The surface this nanobody covers on its target, a DUF3617 domain-containing protein from Paracoccaceae, is a set of β-strands and their neighboring loops, with aromatic and aliphatic side chains lying among charged ones. All structures and binding effects here are computed by a model, and none is measured.

The target sequence is: MRAALILTLALMASGASAQSLYDGTWTYLDASSCRPGSDAVIRVTGSEIRYYESLCRLSNPVPVRDMGATLYDAECAGEGDTWQHRLMLMRTEEGQLLQLTPGRAQLLNACPADSPAEAPGK

The starting nanobody is: QVQLAESGGGLVQPGGSLRLSCSASGGFLLISDVGWYRQAPGKQRELVASILGGLSGTTNYADSVKGRFTISRDNVEKRVYLEMNNLKPEDTAVYYCNAYLGGRDYWGQGTQVTVSS

Both chains are numbered sequentially, without an antibody numbering scheme. Mutations are always in the binder and are made on the running best, initially the starting design.

The first candidate is R104→W in CDR3, where the arginine forms a salt bridge with target D81 and lies against target W83. It scores far below the starting design. Tryptophan still touches W83 but loses D81, suggesting that aromatic contact cannot replace the charge pair.

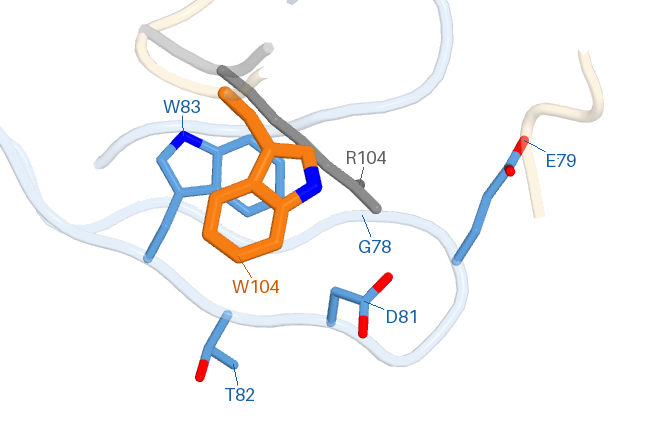
R104→W beside target D81 and W83, with the old side chain in gray, the new one in orange and target residues in blue. The close-ups each come from a single predicted structure, whose polar contacts are dashed; a bond that most other predictions lack is treated as absent in the text.

Next come L30→R, G57→S and G103→L. L30 in CDR1 grazes target L29, G57 in CDR2 has no stable contact, and G103 in CDR3 brushes target W83 and H85. The set is expected to enhance affinity and becomes the running best. L103 nestles against target Y51, H85 and L87, its backbone hydrogen-bonding to W83 and H85. R30 rests on L29, while S57 makes no lasting contact. Binder N98 and Y100 gain bonds to target R104 and Q106 respectively, though some others go, including binder D33's salt bridge to target R104. Leucine filling a largely hydrophobic site is the likeliest explanation, but it is not tested alone.

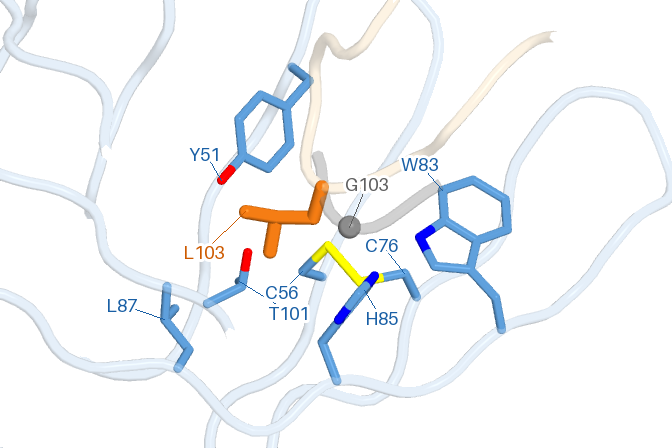
G103→L among target Y51, W83, H85 and L87.

I31→L, L55→I and L103→T alter all three CDRs. I31 sits on target Y28, L29 and A40, L55 on target L29 and D30, and L103 in the site just described. The candidate scores level with the running best and is not kept. L31 trades Y28 for target D39, and I55 retains only L29. T103 gives up L87 but still meets Y51 and hydrogen-bonds to W83 and H85, which may compensate for its smaller size.

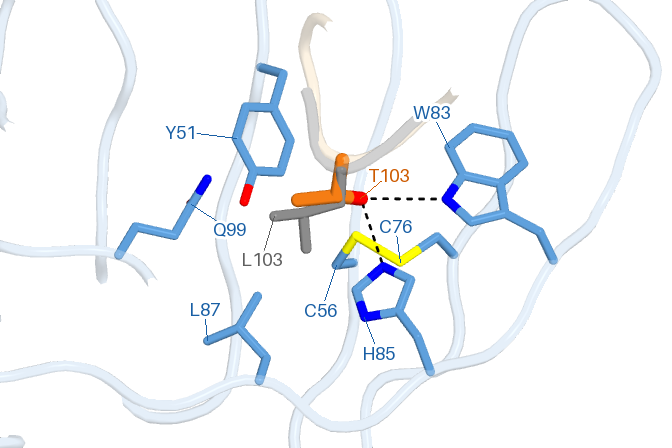
L103→T with target Y51, W83, H85 and L87.

D33→I replaces a CDR1 aspartate that leans on target Q106. Predicted affinity is essentially unchanged, so aspartate stays. Isoleucine touches target R104 as well as Q106, while binder Y100 loses its backbone bond to Q106. The charge at 33 appears dispensable in this background.

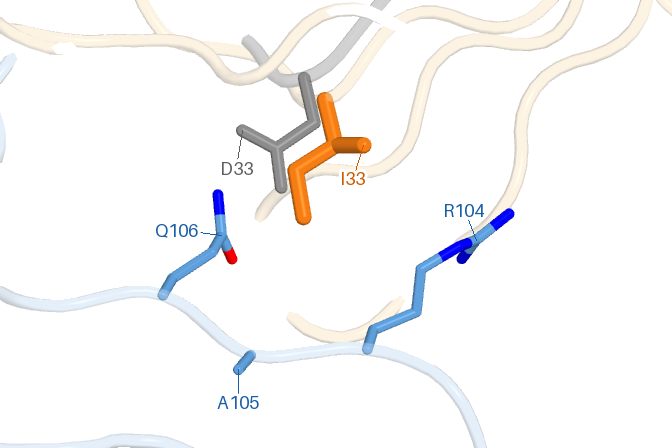
D33→I next to target R104, A105 and Q106.

In R30→K, L101→F and L103→N, the outgoing residues contact target L29, target Y28 and the Y51/H85/L87 site, respectively. This combination comes out behind in the prediction. K30 keeps L29, but F101 leaves Y28 for target Y52. N103 hydrogen-bonds to Y51 while losing L87 and the backbone bond to H85. Either CDR3 change could be responsible.

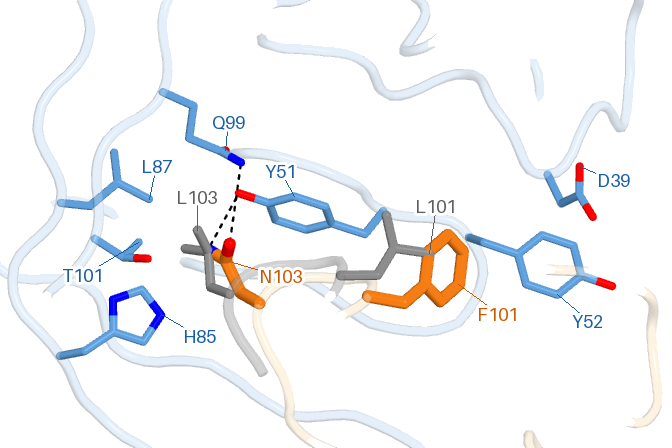
L103→N and L101→F near target Y51, Y52, H85 and L87.

L55→F enlarges the CDR2 leucine lying on target L29 and D30. On its own, this is expected to reduce affinity. The ring settles against target L107 and N109 instead, apparently a poor exchange for the loop contacts.

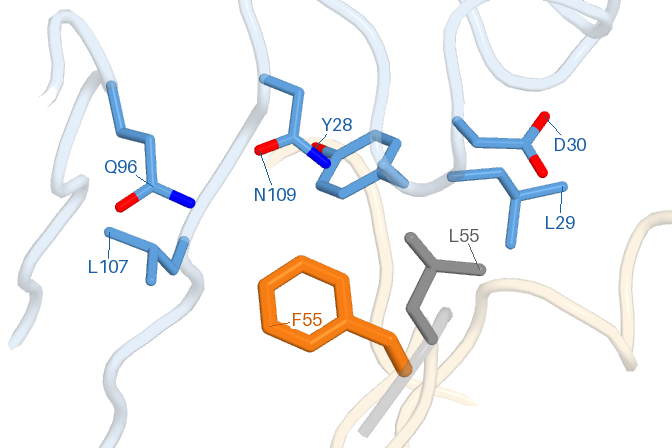
L55→F with target L29, D30, L107 and N109.

Y100→G removes a CDR3 ring that lies against target R104 and Q106, from a residue that also hydrogen-bonds to target T101 and, through its backbone, Q106. The result is inferior by the score. Glycine only skims R104 and Q106, and binder N98 loses its bond to target R104. Binder G102 picks up backbone bonds to both, but these seem not to make up for the missing ring.

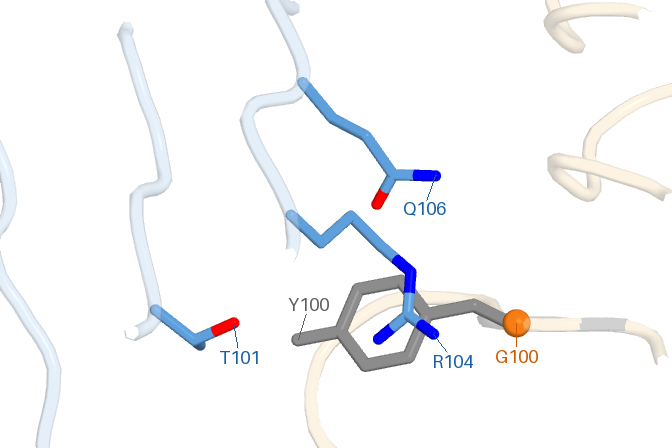
Y100→G beside target T101, R104 and Q106.

Another candidate combines G54→R, L55→Y and Y100→F. G54 in CDR2 lightly touches target Y28 and L29, L55 covers L29 and D30, and Y100 spans target T101, R104 and Q106. It scores below the running best. R54 bonds to the Y28 backbone and meets L29, but Y55 finds no stable partner. F100 lies on target H85, T101 and R104 without a hydroxyl to bond to T101, and binder L103 loses its backbone bond to H85. Given the phenylalanine result at 55, a ring there is one plausible cause.

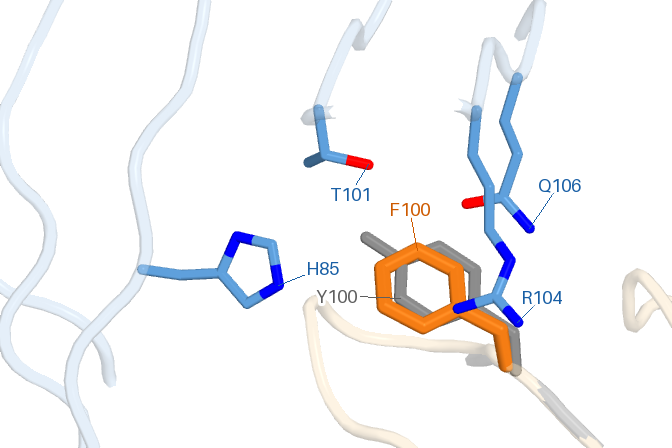
Y100→F with target H85, T101, R104 and Q106.

R30→L, I31→A and L55→I all change residues that touch target L29, with I31 also on Y28 and A40 and L55 on D30. The prediction is about even, and the running best stands. L30 keeps L29, A31 keeps Y28 and A40, and I55 merely grazes target Y28 and N109. New backbone bonds from binder V2 to target E79 and binder F28 to target D39 may offset the thinner packing. Arginine at 30 seems inessential, which points further toward L103 as the source of the earlier gain.

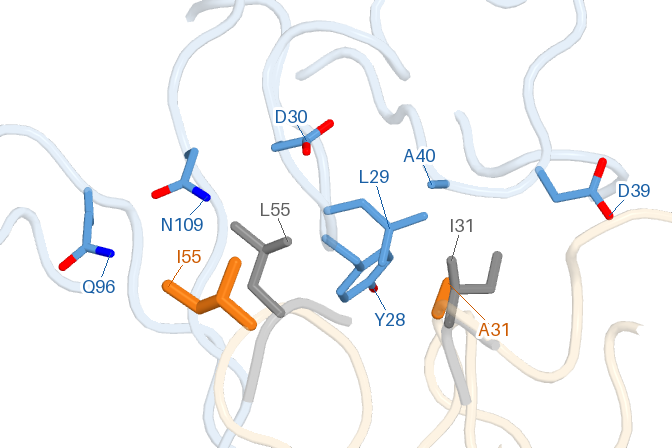
I31→A and L55→I around target Y28, L29, A40 and N109.

With G27→S, D33→S and R104→T, the positions changed are a CDR1 glycine just reaching target D39, the aspartate on target Q106, and the arginine on target D81 and W83. Affinity is predicted to fall. S27 hydrogen-bonds to D39, S33 barely reaches target A105 and Q106, and T104 bonds to and rests on W83. As with tryptophan, the D81 salt bridge is gone, and that is the likeliest cost.

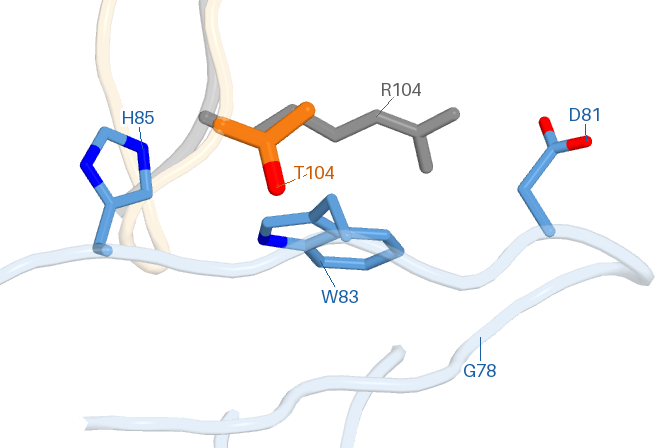
R104→T beside target D81 and W83.

F28→N exchanges a CDR1 phenylalanine that has only a glancing contact with target D39. It comes out ahead in the prediction and is carried forward. Asparagine sits against D39 and hydrogen-bonds to it, although binder Y100 loses its backbone bond to target Q106. An amide can donate a hydrogen bond to a carboxylate as a phenyl ring cannot, which probably explains the gain.

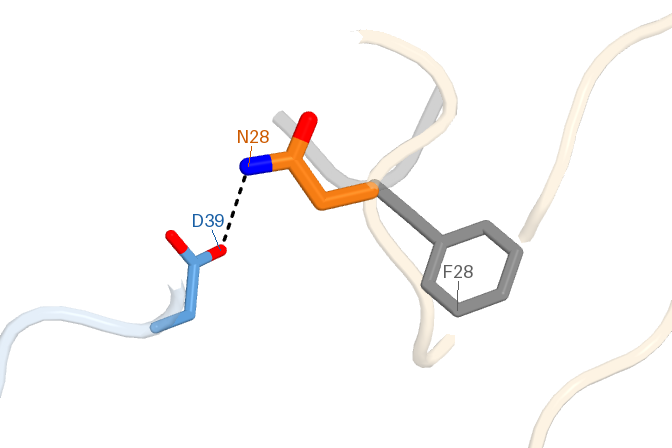
F28→N next to target D39.

L103→H changes the leucine that now contacts target Y51, H85, L87 and Q99, with backbone bonds to W83 and H85. This is expected to reduce affinity sharply. Histidine hydrogen-bonds to Y51 and Q99, but L87 and both backbone bonds are lost, and binder D33 and L101 come away from target Q106 and Y28. A rigid polar ring probably cannot fit here without displacing the loop, whereas the small threonine keeps a backbone bond to W83.

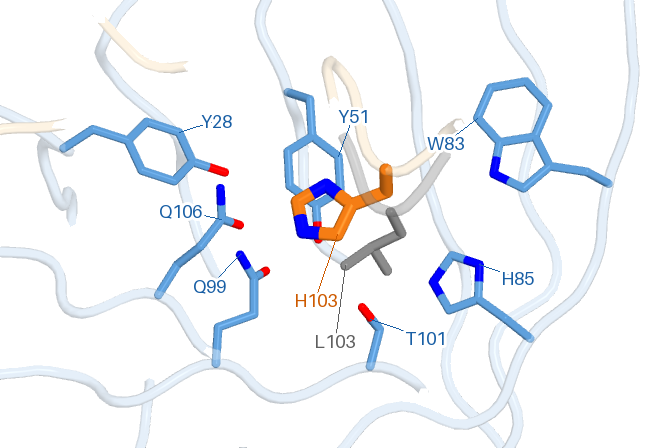
L103→H among target Y51, W83, H85 and Q99.

N28→G, I31→W and L101→V act on the asparagine bonded to target D39, the isoleucine on target Y28, L29 and A40, and the leucine on target Y28. Together they are inferior by the score. G28 holds D39 only through its backbone, and V101 has no lasting contact. W31 keeps the isoleucine's partners and adds a bond to D39, but binder R30 and D33 lose their contacts. The bulky ring may shift CDR1, though either smaller side chain could also account for the drop.

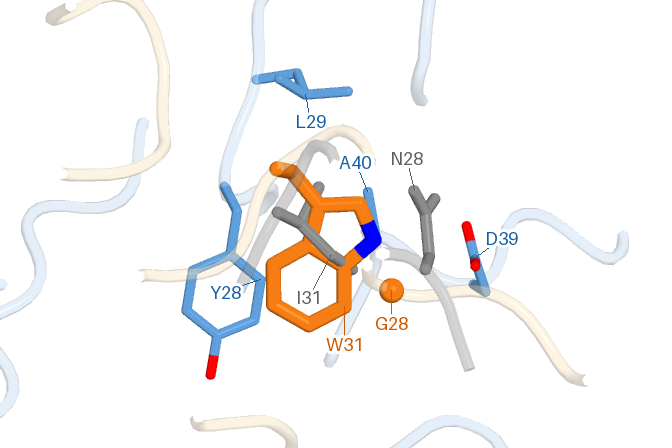
I31→W and N28→G with target Y28, L29, D39 and A40.

Then come L55→Y, L101→I and G102→S. L55 lies on target L29 and D30, L101 on target Y28, and G102 in CDR3 skims target Y28, Y51 and W83. The candidate falls behind in the prediction. This time Y55 keeps L29 and D30 and adds target N109, so lost packing at 55 cannot be the reason. S102 meets Y51, while I101, like valine, loses Y28. A β-branched residue at 101 may be poorly shaped to reach that ring.

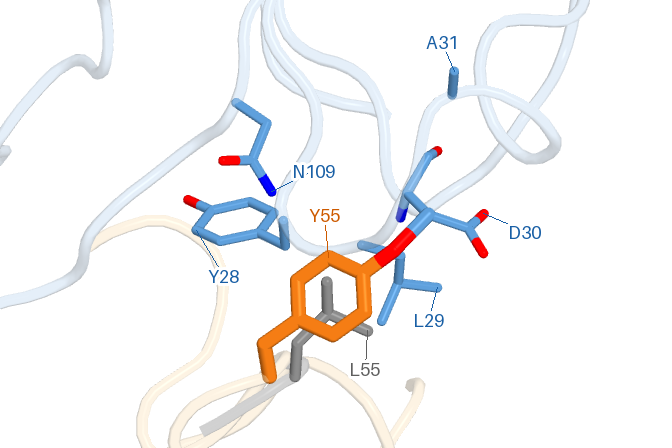
L55→Y near target L29, D30 and N109.

S32→M and V34→T change CDR1 residues with no stable target contact, and accompany Y100→W at the tyrosine bonded to target T101 and lying on target R104 and Q106. The trio scores above the running best and replaces it. M32 and T34 stay clear of the target, W100 covers target H85, T101 and R104, and binder I31 gains target D39. Binder L103 loses Q99 and its backbone bond to H85. The broader indole may pack better, but phenylalanine reached the same partners in a lower-scoring candidate, and indirect effects from CDR1 cannot be excluded.

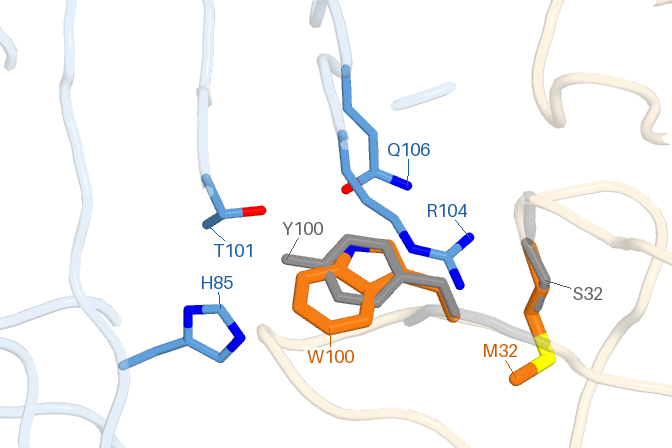
Y100→W and S32→M, with target H85, T101, R104 and Q106.

T58→S trims a CDR2 residue that makes no persistent contact. The score hardly moves, and threonine is retained. Serine makes no stable contact either, consistent with a position outside the interface.

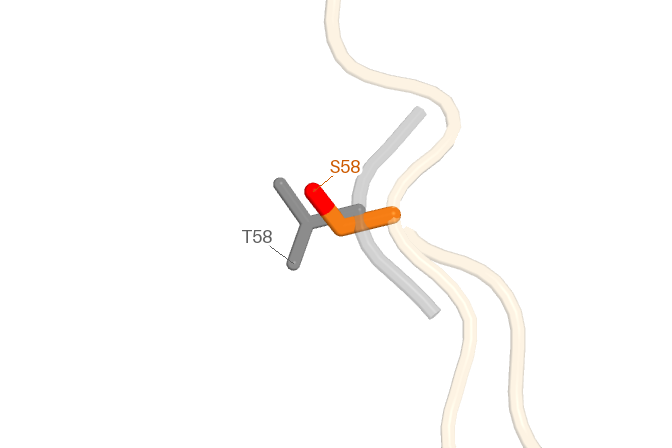
T58→S, with no target residue close enough to be drawn.

The best design overall carries F28→N, L30→R, S32→M, V34→T, G57→S, Y100→W and G103→L. It scores far above the start, with a confidently predicted interface.

Its sequence is: QVQLAESGGGLVQPGGSLRLSCSASGGNLRIMDTGWYRQAPGKQRELVASILGGLSSTTNYADSVKGRFTISRDNVEKRVYLEMNNLKPEDTAVYYCNAWLGLRDYWGQGTQVTVSS

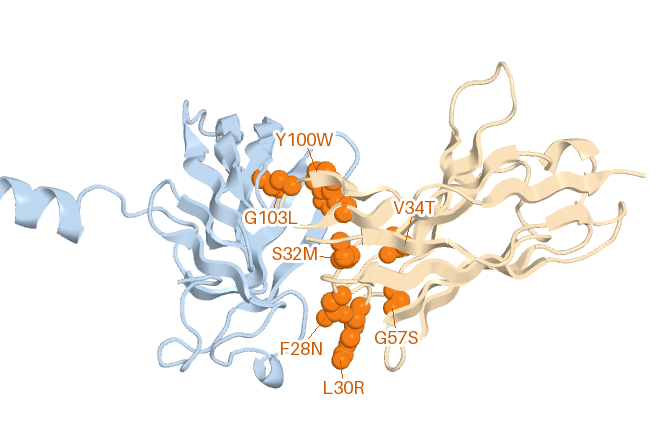
The final complex, with the target in pale blue, the binder in pale orange and side chains that differ from the start as orange spheres.

The predictions favor a binder anchored by CDR3. They call for arginine at 104 to pair with target D81, a large aromatic at 100 over target H85, T101 and R104, and leucine at 103 against target Y51 and L87, with its backbone bonded to target W83. Leucine at 101 seems best suited to target Y28. In the other loops they favor a hydrogen-bond donor such as asparagine at 28 for target D39, and modest aliphatic side chains at 31 and 55 near target L29, while 30, 33 and 58 look tolerant of the changes tried.

They disfavor losing the charge at 104, stripping the ring from 100, or placing histidine at 103 or phenylalanine at 55. Asparagine at 103, tyrosine at 55, tryptophan at 31 and replacements at 101 are also suspect, though each appears only alongside other mutations. New hydrogen bonds are expected to help most where they leave the existing packing and the D81 salt bridge intact.